# A helical minibinder on the surface of CopR

Our starting design was a 90-residue minibinder that laid two helices against the transcriptional activator protein CopR from Paracoccus siganidrum.

The target sequence, possibly a single domain of the protein: MQATRGGSILQLTAKELALLELMMSAPGRLFSRERILANVWGVSEDPLTNVVDVYIRRLRAKIDHASDDPLIHTVRGLGYRLESIANR

The starting binder: PSKEEREKLAKQVYELFYPIGFKVLKKAIKELEQAKKEGDKKGIKESIENIEYMFKFMDSIFAQDKYSTAGKYLKENKKIRKQFLKAKNQ

Here is the predicted structure of the unmutated complex.
């Protein structure tokens, strides 16, 4: 978590990258929290709660602030999807 | 952040998407080929539909990328699309 003096550098952690890769493998598909947890963390339950939501927030902050058309969408109560205008 | 800093980050976001998009597209095309070898008619249809959506997503990234003039990304995308069309028409 370091700001550079000469500018900003986009870097994804391994989990953030895996999450993006998962969502890009099926654009427009709804990914439940359980499905994301299984595919990115390899577990069926999250005993610490919120880990998927935390990583979605981190990924949004890194990739969606640079776009006028946000790519990561919350489907309340159901999960998340990656979608652009072209995928509708 | 300043306008210039936002533009640098936007360029980095688009440069991130191209290699990931190509990786997942190539994997999906291999899965389509496997579904055809297995005679999985439902899997073939779902794979084709998904790959077509993946190309639509990549096309939107190319359209939004005001800063990329790199022919290598467009060239690689065309190459992979040809691979898909060949697999689709087998």
């Amino acid at each position: 978590m370091q700001a550079t003096r000469g500018g900003s550098i986009l870097q994804l952690t391994a989990k953030e990258l895996a999450l993006l890769e998962l969502m890009m493998s099926a654009p427009g598909r709804l990914f439940s929290r359980e499905r994301i947890l299984a595919n990115v963390w390899g577990v069926s339950e999250d005993p610490l709660t919120n880990v998927v939501d935390v990583y979605i927030r981190r990924l949004r902050a890194k990739i969606d602030h640079a776009s006028d058309d946000p790519l990561i969408h919350t489907v309340r109560g159901l999960g998340y999807r990656l979608e652009s205008i072209a995928n509708r | 952040p300043s306008k210039e800093e936002r533009e640098k980050l936007a360029k980095q976001v688009y440069e991130l998407f191209y290699p990931i998009g190509f990786k997942v597209l190539k994997k999906a095309i291999k899965e389509l080929e496997q579904a055809k070898k297995e005679g999985d008619k439902k899997g073939i249809k779902e794979s084709i539909e998904n790959i077509e959506y993946m190309f639509k997503f990549m096309d939107s990234i190319f359209a939004q990328d005001k800063y990329s003039t790199a022919g290598k990304y467009l060239k690689e995308n065309k190459k992979i699309r040809k691979q898909f069309l060949k697999a689709k028409n087998q």

No experiments stand behind these structures or binding outcomes; all are computed predictions.

On the binder's first helix, V13, L16, F17 and I20 covered a hydrophobic patch that included target L10, L12, L20, M24 and I63, while binder K23 formed a salt bridge with target E21. On its second helix, N50, M54 and F57 met the target's turn from S25 to P27, and binder F57 and S60 reached the stretch around target S84.

## The polar rim and the turn

We began with L9R on the first helix and Q64K on the second, and the modeled complex suggested tighter binding than at the start. Binder L9 had rested on target S8 and L10, whereas arginine hydrogen-bonded to the backbone of target K62. Binder Q64 had only grazed the surface, but lysine made a salt bridge with target D69 and a hydrogen bond with S84. Long, positive side chains plausibly suited this rim, though neither swap could claim the credit alone. This variant became the reference, the best design so far and the base for further swaps.

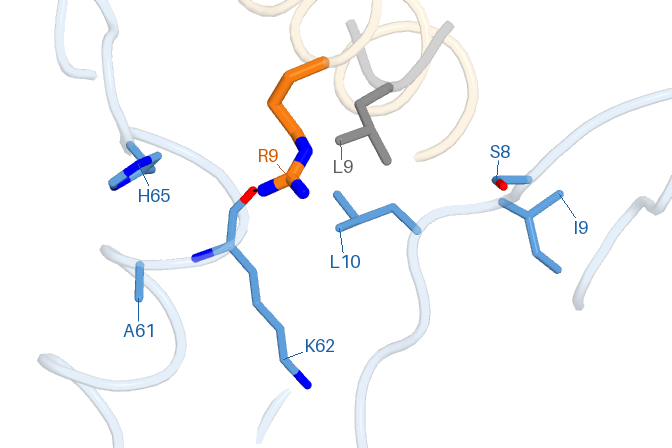
L9R near target S8, L10 and K62, with the old side chain gray, the new one orange and target residues blue. These views use one predicted model apiece and draw its polar contacts as dashes; the description keeps to bonds found in a majority of the models.

For N50Y with M54Y, on the second helix, the predicted binding call was a loss. Binder position 50 kept its hydrogen bond to the backbone of target S25, and Y54 added one to that of target M24. However, binder F57 came away from target L82 and E83, so the two rings may have fitted at a neighbor's expense.

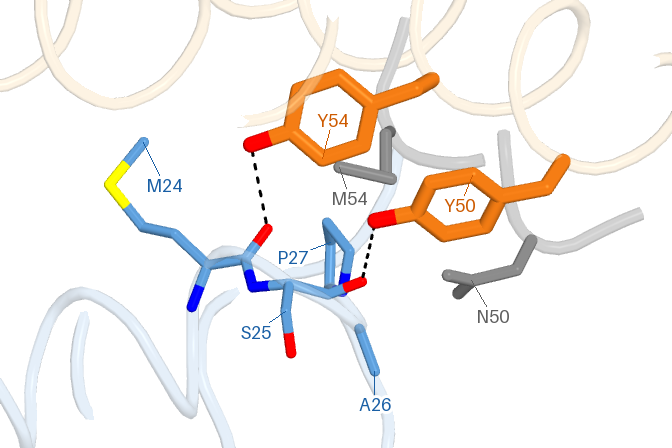
N50Y and M54Y beside target M24, S25, A26 and P27.

Next came Y14F in the first helix and D40N in a loop, and their computed consequence for complex formation was no difference. Neither position held a lasting contact with CopR before or after, which probably explained why removing a hydroxyl and a charge mattered little. We kept the reference.

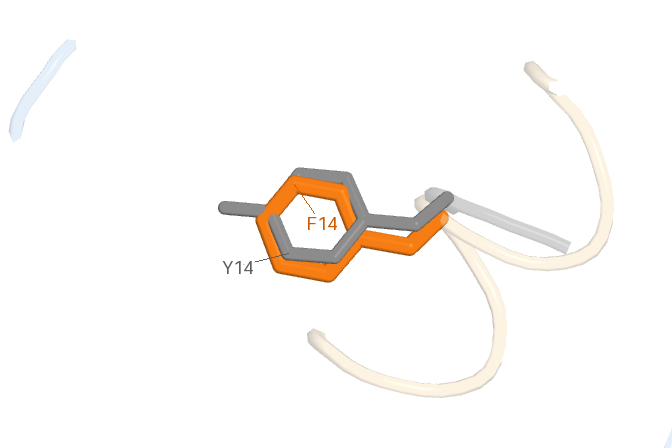
Y14F, with no target residue near enough to be drawn.

## The hydrophobic patch and its neighbors

With L16Q and F17Y, on the first helix, the model suggested far looser binding. Binder L16 had lain against target L12 and L20, and binder F17 against target L20, M24, I63 and L71. The variant could not be placed reliably, so its contacts were unknown. A reasonable inference was that an amide and a hydroxyl were costly to bury among these hydrophobic residues.

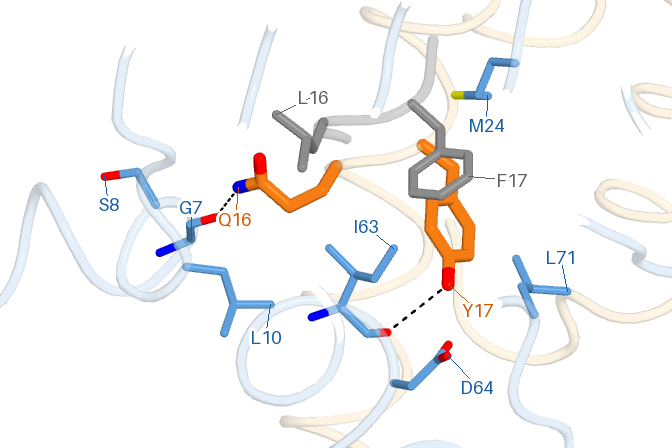
L16Q and F17Y with target L10, M24, I63 and L71.

The predicted call for M54Y with I61L, both on the second helix, was a loss. Tyrosine again bonded to the backbone of target M24, but gave up methionine's packing on target S25, and binder L61 found no regular partner. The binder shifted, and its I20, K23 and V24 each lost a contact. Once more, an added hydrogen bond came with poorer packing elsewhere.

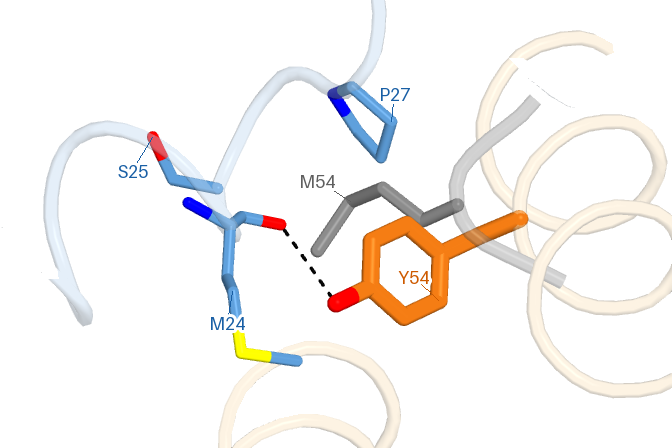
M54Y beside target M24, S25 and P27.

Then F17A and Y53M, one on each helix, made no computed difference to complex formation. Alanine only brushed target M24, and methionine gave up tyrosine's hydrogen bond to target E83 and most of its contact with P27. Meanwhile binder F57 settled onto target M24 and L71, perhaps covering for the missing ring. Neither swap was kept.

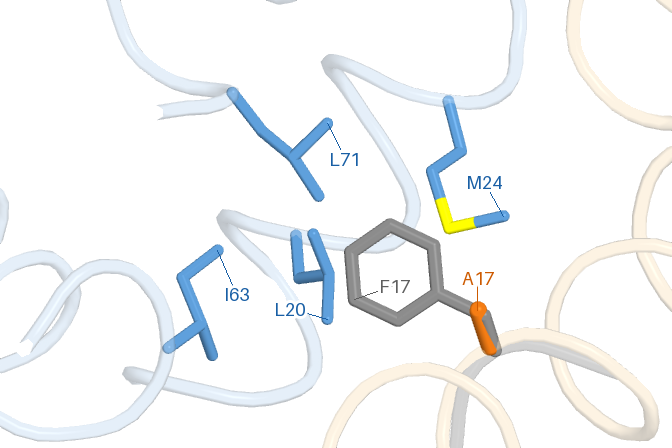
F17A facing target L20, M24, I63 and L71.

For M54W and K56E, on the second helix, the modeled complex pointed to much weaker binding. Binder M54 had fitted against target S25 and P27, while binder K56 had scarcely reached target N87. No dependable arrangement emerged for the variant. Tryptophan may have been too bulky for the turn, although the charge reversal could also have contributed.

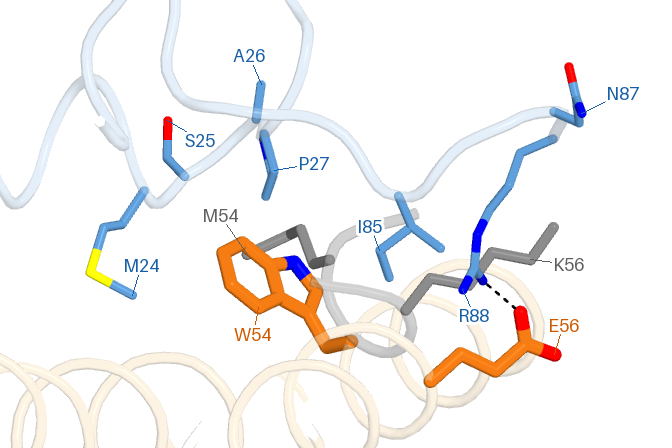
M54W and K56E with target S25, P27, N87 and R88.

The binding call for F17L with I61L, one on each helix, was a predicted gain. Binder L17 kept the ring's contacts with target L20, M24 and L71, though not I63, and binder L61 lightly brushed target L71 and S84. Nearby, binder S60 gained packing on target S84, and binder K64 bonded to the backbone of target I85. The smaller hydrophobe may have let the helices seat better, but I61L had appeared before only alongside M54Y, so the contributions stayed entangled. Both swaps joined the reference.

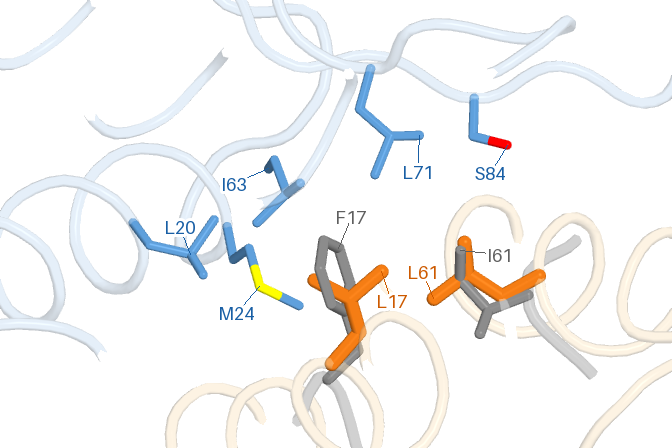
F17L and I61L among target L20, M24, I63, L71 and S84.

## The edges of the patch

Next were K23Y and K64Y, on the first and second helices, and the expected consequence for the complex was a loss. Binder Y23 still leaned on target E21, but the salt bridge was gone. Binder Y64 lay against target I85 and A86, abandoning lysine's contact with target D69 and its hydrogen bonds to S84 and I85. Aromatic packing seemed a poor substitute for these polar links taken together.

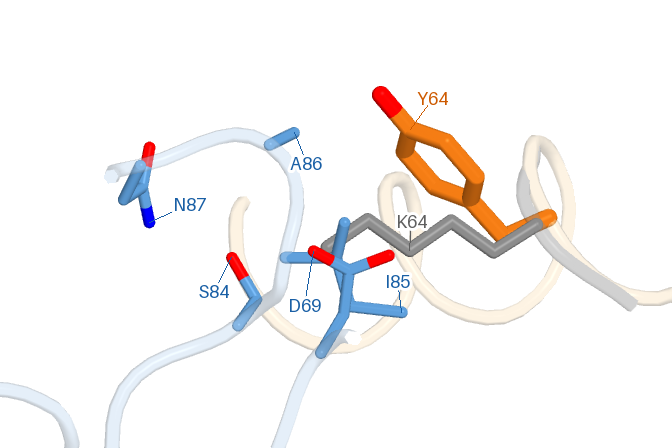
K64Y near target D69, S84, I85 and A86.

With N50V and M54F, on the second helix, the model indicated far looser binding. Valine, having no polar side-chain group, dropped the hydrogen bond to the backbone of target S25. Phenylalanine kept target P27 but lost S25, and binder F57 left target E83 and S84. The disturbance apparently spread beyond the turn.

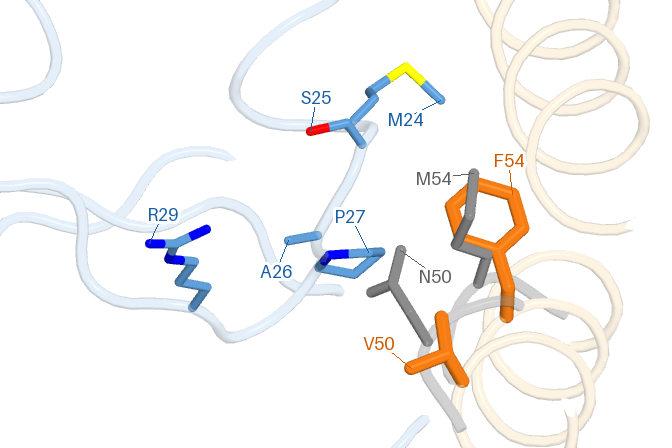
N50V and M54F beside target S25, A26, P27 and R29.

For K8T on the first helix and K64V on the second, the predicted call was no change. Binder K8 had hardly met target S8, and threonine made no lasting contact. Valine still touched target D69 but lost lysine's hydrogen bonds. Binder F57 and L61 both gained packing on target L71, which may have compensated. Lysine at 64 therefore looked replaceable, though the reference stayed as it was.

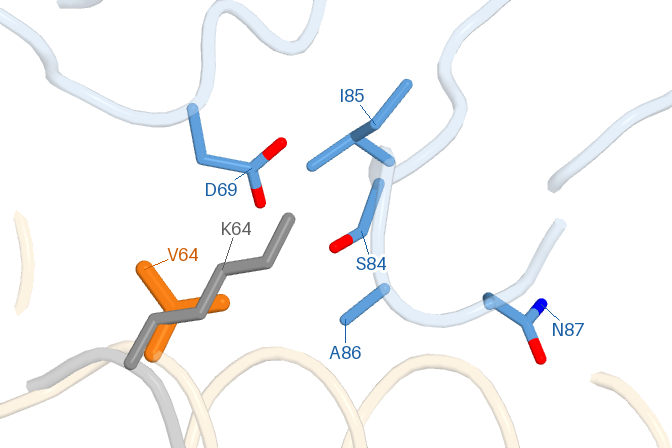
K64V near target D69, S84 and I85.

Pairing L16V on the first helix with N50Q on the second brought a computed loss in complex formation. The shorter valine held target L10 but no longer reached L12, while glutamine preserved the bond to the backbone of target S25. Reduced hydrophobic reach was a plausible cause, although binder S60 also lost packing on target S84 and neither swap was tested alone.

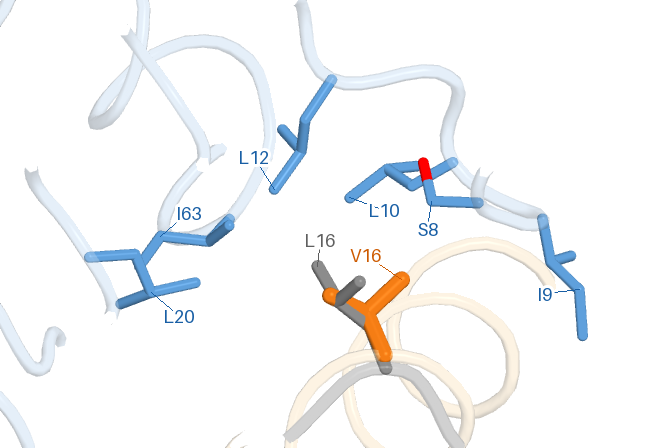
L16V among target L10, L12, L20 and I63.

## The center and the first helix

For L17M on the first helix and F57R on the second, the model suggested much looser binding. Binder L17 had covered target L20, M24 and L71, and binder F57 had spanned target P27, L82, E83 and S84. The variant had no trustworthy placement. Methionine kept position 17 hydrophobic, so a charge in the ring's place was the likelier culprit, though that remained an inference.

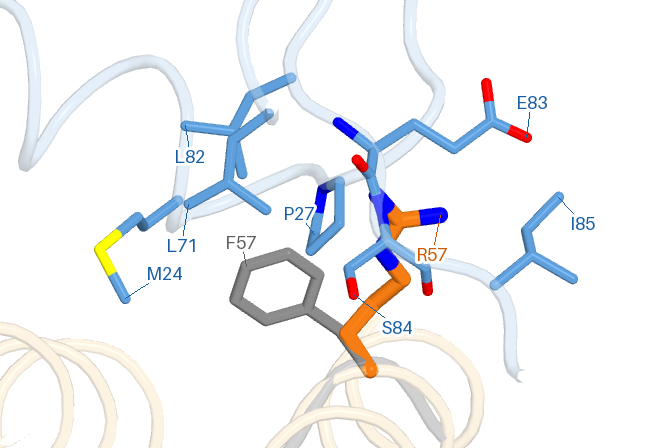
F57R, laid onto the earlier design's pose, with target P27, L71, L82, E83 and S84.

The predicted call for K8M with L17E, both on the first helix, was a large loss. Binder position 8 stayed peripheral, now skimming target H65. Glutamate retained only glancing contact with target M24 and L71, the binder moved, and its R9 let go of target L10 and K62. Burying a carboxylate in this greasy patch was probably too costly.

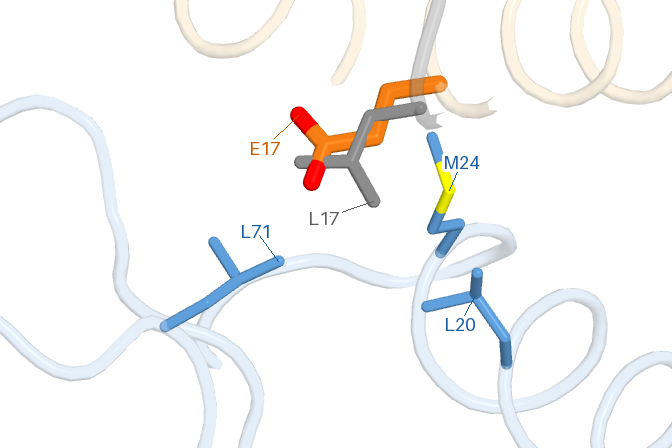
Binder L17E facing target L20, M24 and L71.

Then came I20V and M54E, one on each helix, and their modeled consequence for the complex was a large loss. Valine kept target L20, E21 and M24 but fell short of the target's L17. Glutamate held only target P27, and binder N50 lost its bond to target S25. A charge beside the turn's backbone carbonyls may have been unfavorable, with the shorter valine possibly adding to the cost.

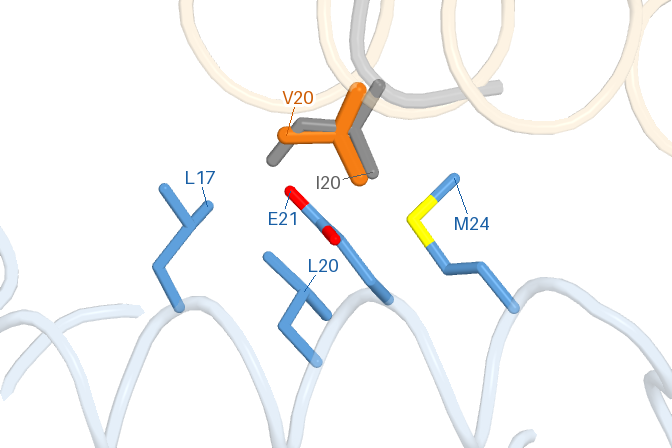
I20V beside target L17, L20, E21 and M24.

With R6H and V24L, on the first helix, the modeled complex suggested unchanged binding. Histidine stayed against target A66, trading arginine's salt bridge with target D68 for a hydrogen bond to the A66 backbone. Leucine kept target E21 and M24 but lost S25, and binder L17 and I20 shed some packing. The contacts did not fully explain this tolerance, and neither swap was carried forward.

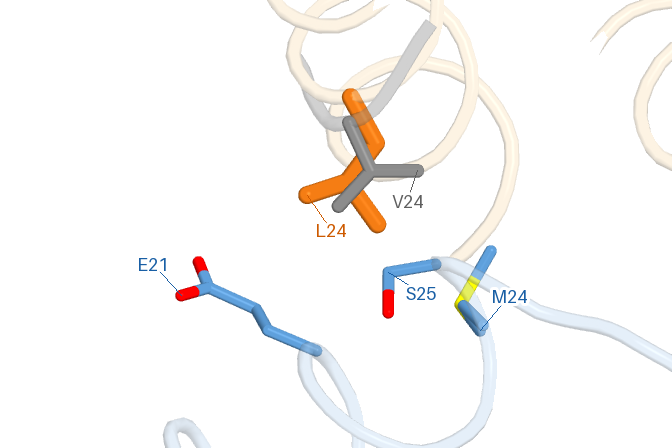
V24L beside target E21, M24 and S25.

## The interface as a whole

The best design carried L9R, F17L, I61L and Q64K. It had a confidently modeled interface and was predicted to bind more tightly than the start.

Its sequence: PSKEEREKRAKQVYELLYPIGFKVLKKAIKELEQAKKEGDKKGIKESIENIEYMFKFMDSLFAKDKYSTAGKYLKENKKIRKQFLKAKNQ

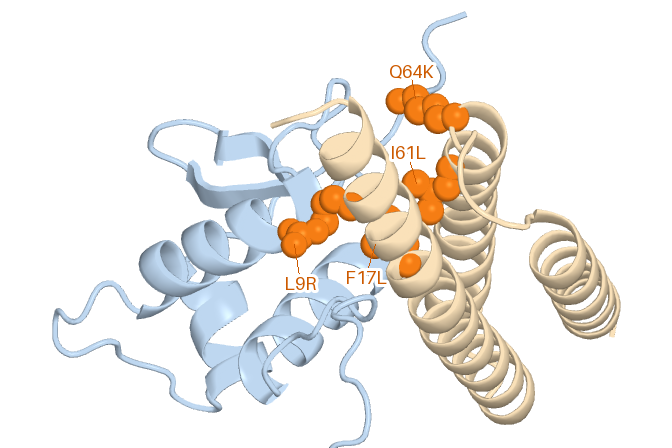
The whole final complex, with the target pale blue, the binder pale orange and side chains that differ from the start as orange spheres.

So what did CopR want from a binder? The predictions favored a hydrophobic stripe of V13, L16, L17, I20 and V24 on the binder's first helix. Position 17 did not need a ring: leucine appeared in the best design, and alanine was tolerated in one pairing. Variants that put polar groups at 16 or 17, or shortened 16 or 20 to valine, fared worse.

On the binder's second helix, they favored N50 bonding to the target's backbone, a flexible M54 against the turn, and an aromatic F57 beside it, with S60 bonding to target S84. Every variant with a ring or a charge at binder position 54 lost ground, as did the one with arginine at 57.

Around the rim, they favored binder R9 reaching the backbone of target K62, and binder K23 and K64 near target E21 and D69, although positions 6 and 64 allowed some alternatives. Because the swaps came in pairs, each single-position preference remained an inference. Overall, the predictions favored keeping charge at the rim, out of the hydrophobic center, and avoiding extra bulk at the turn.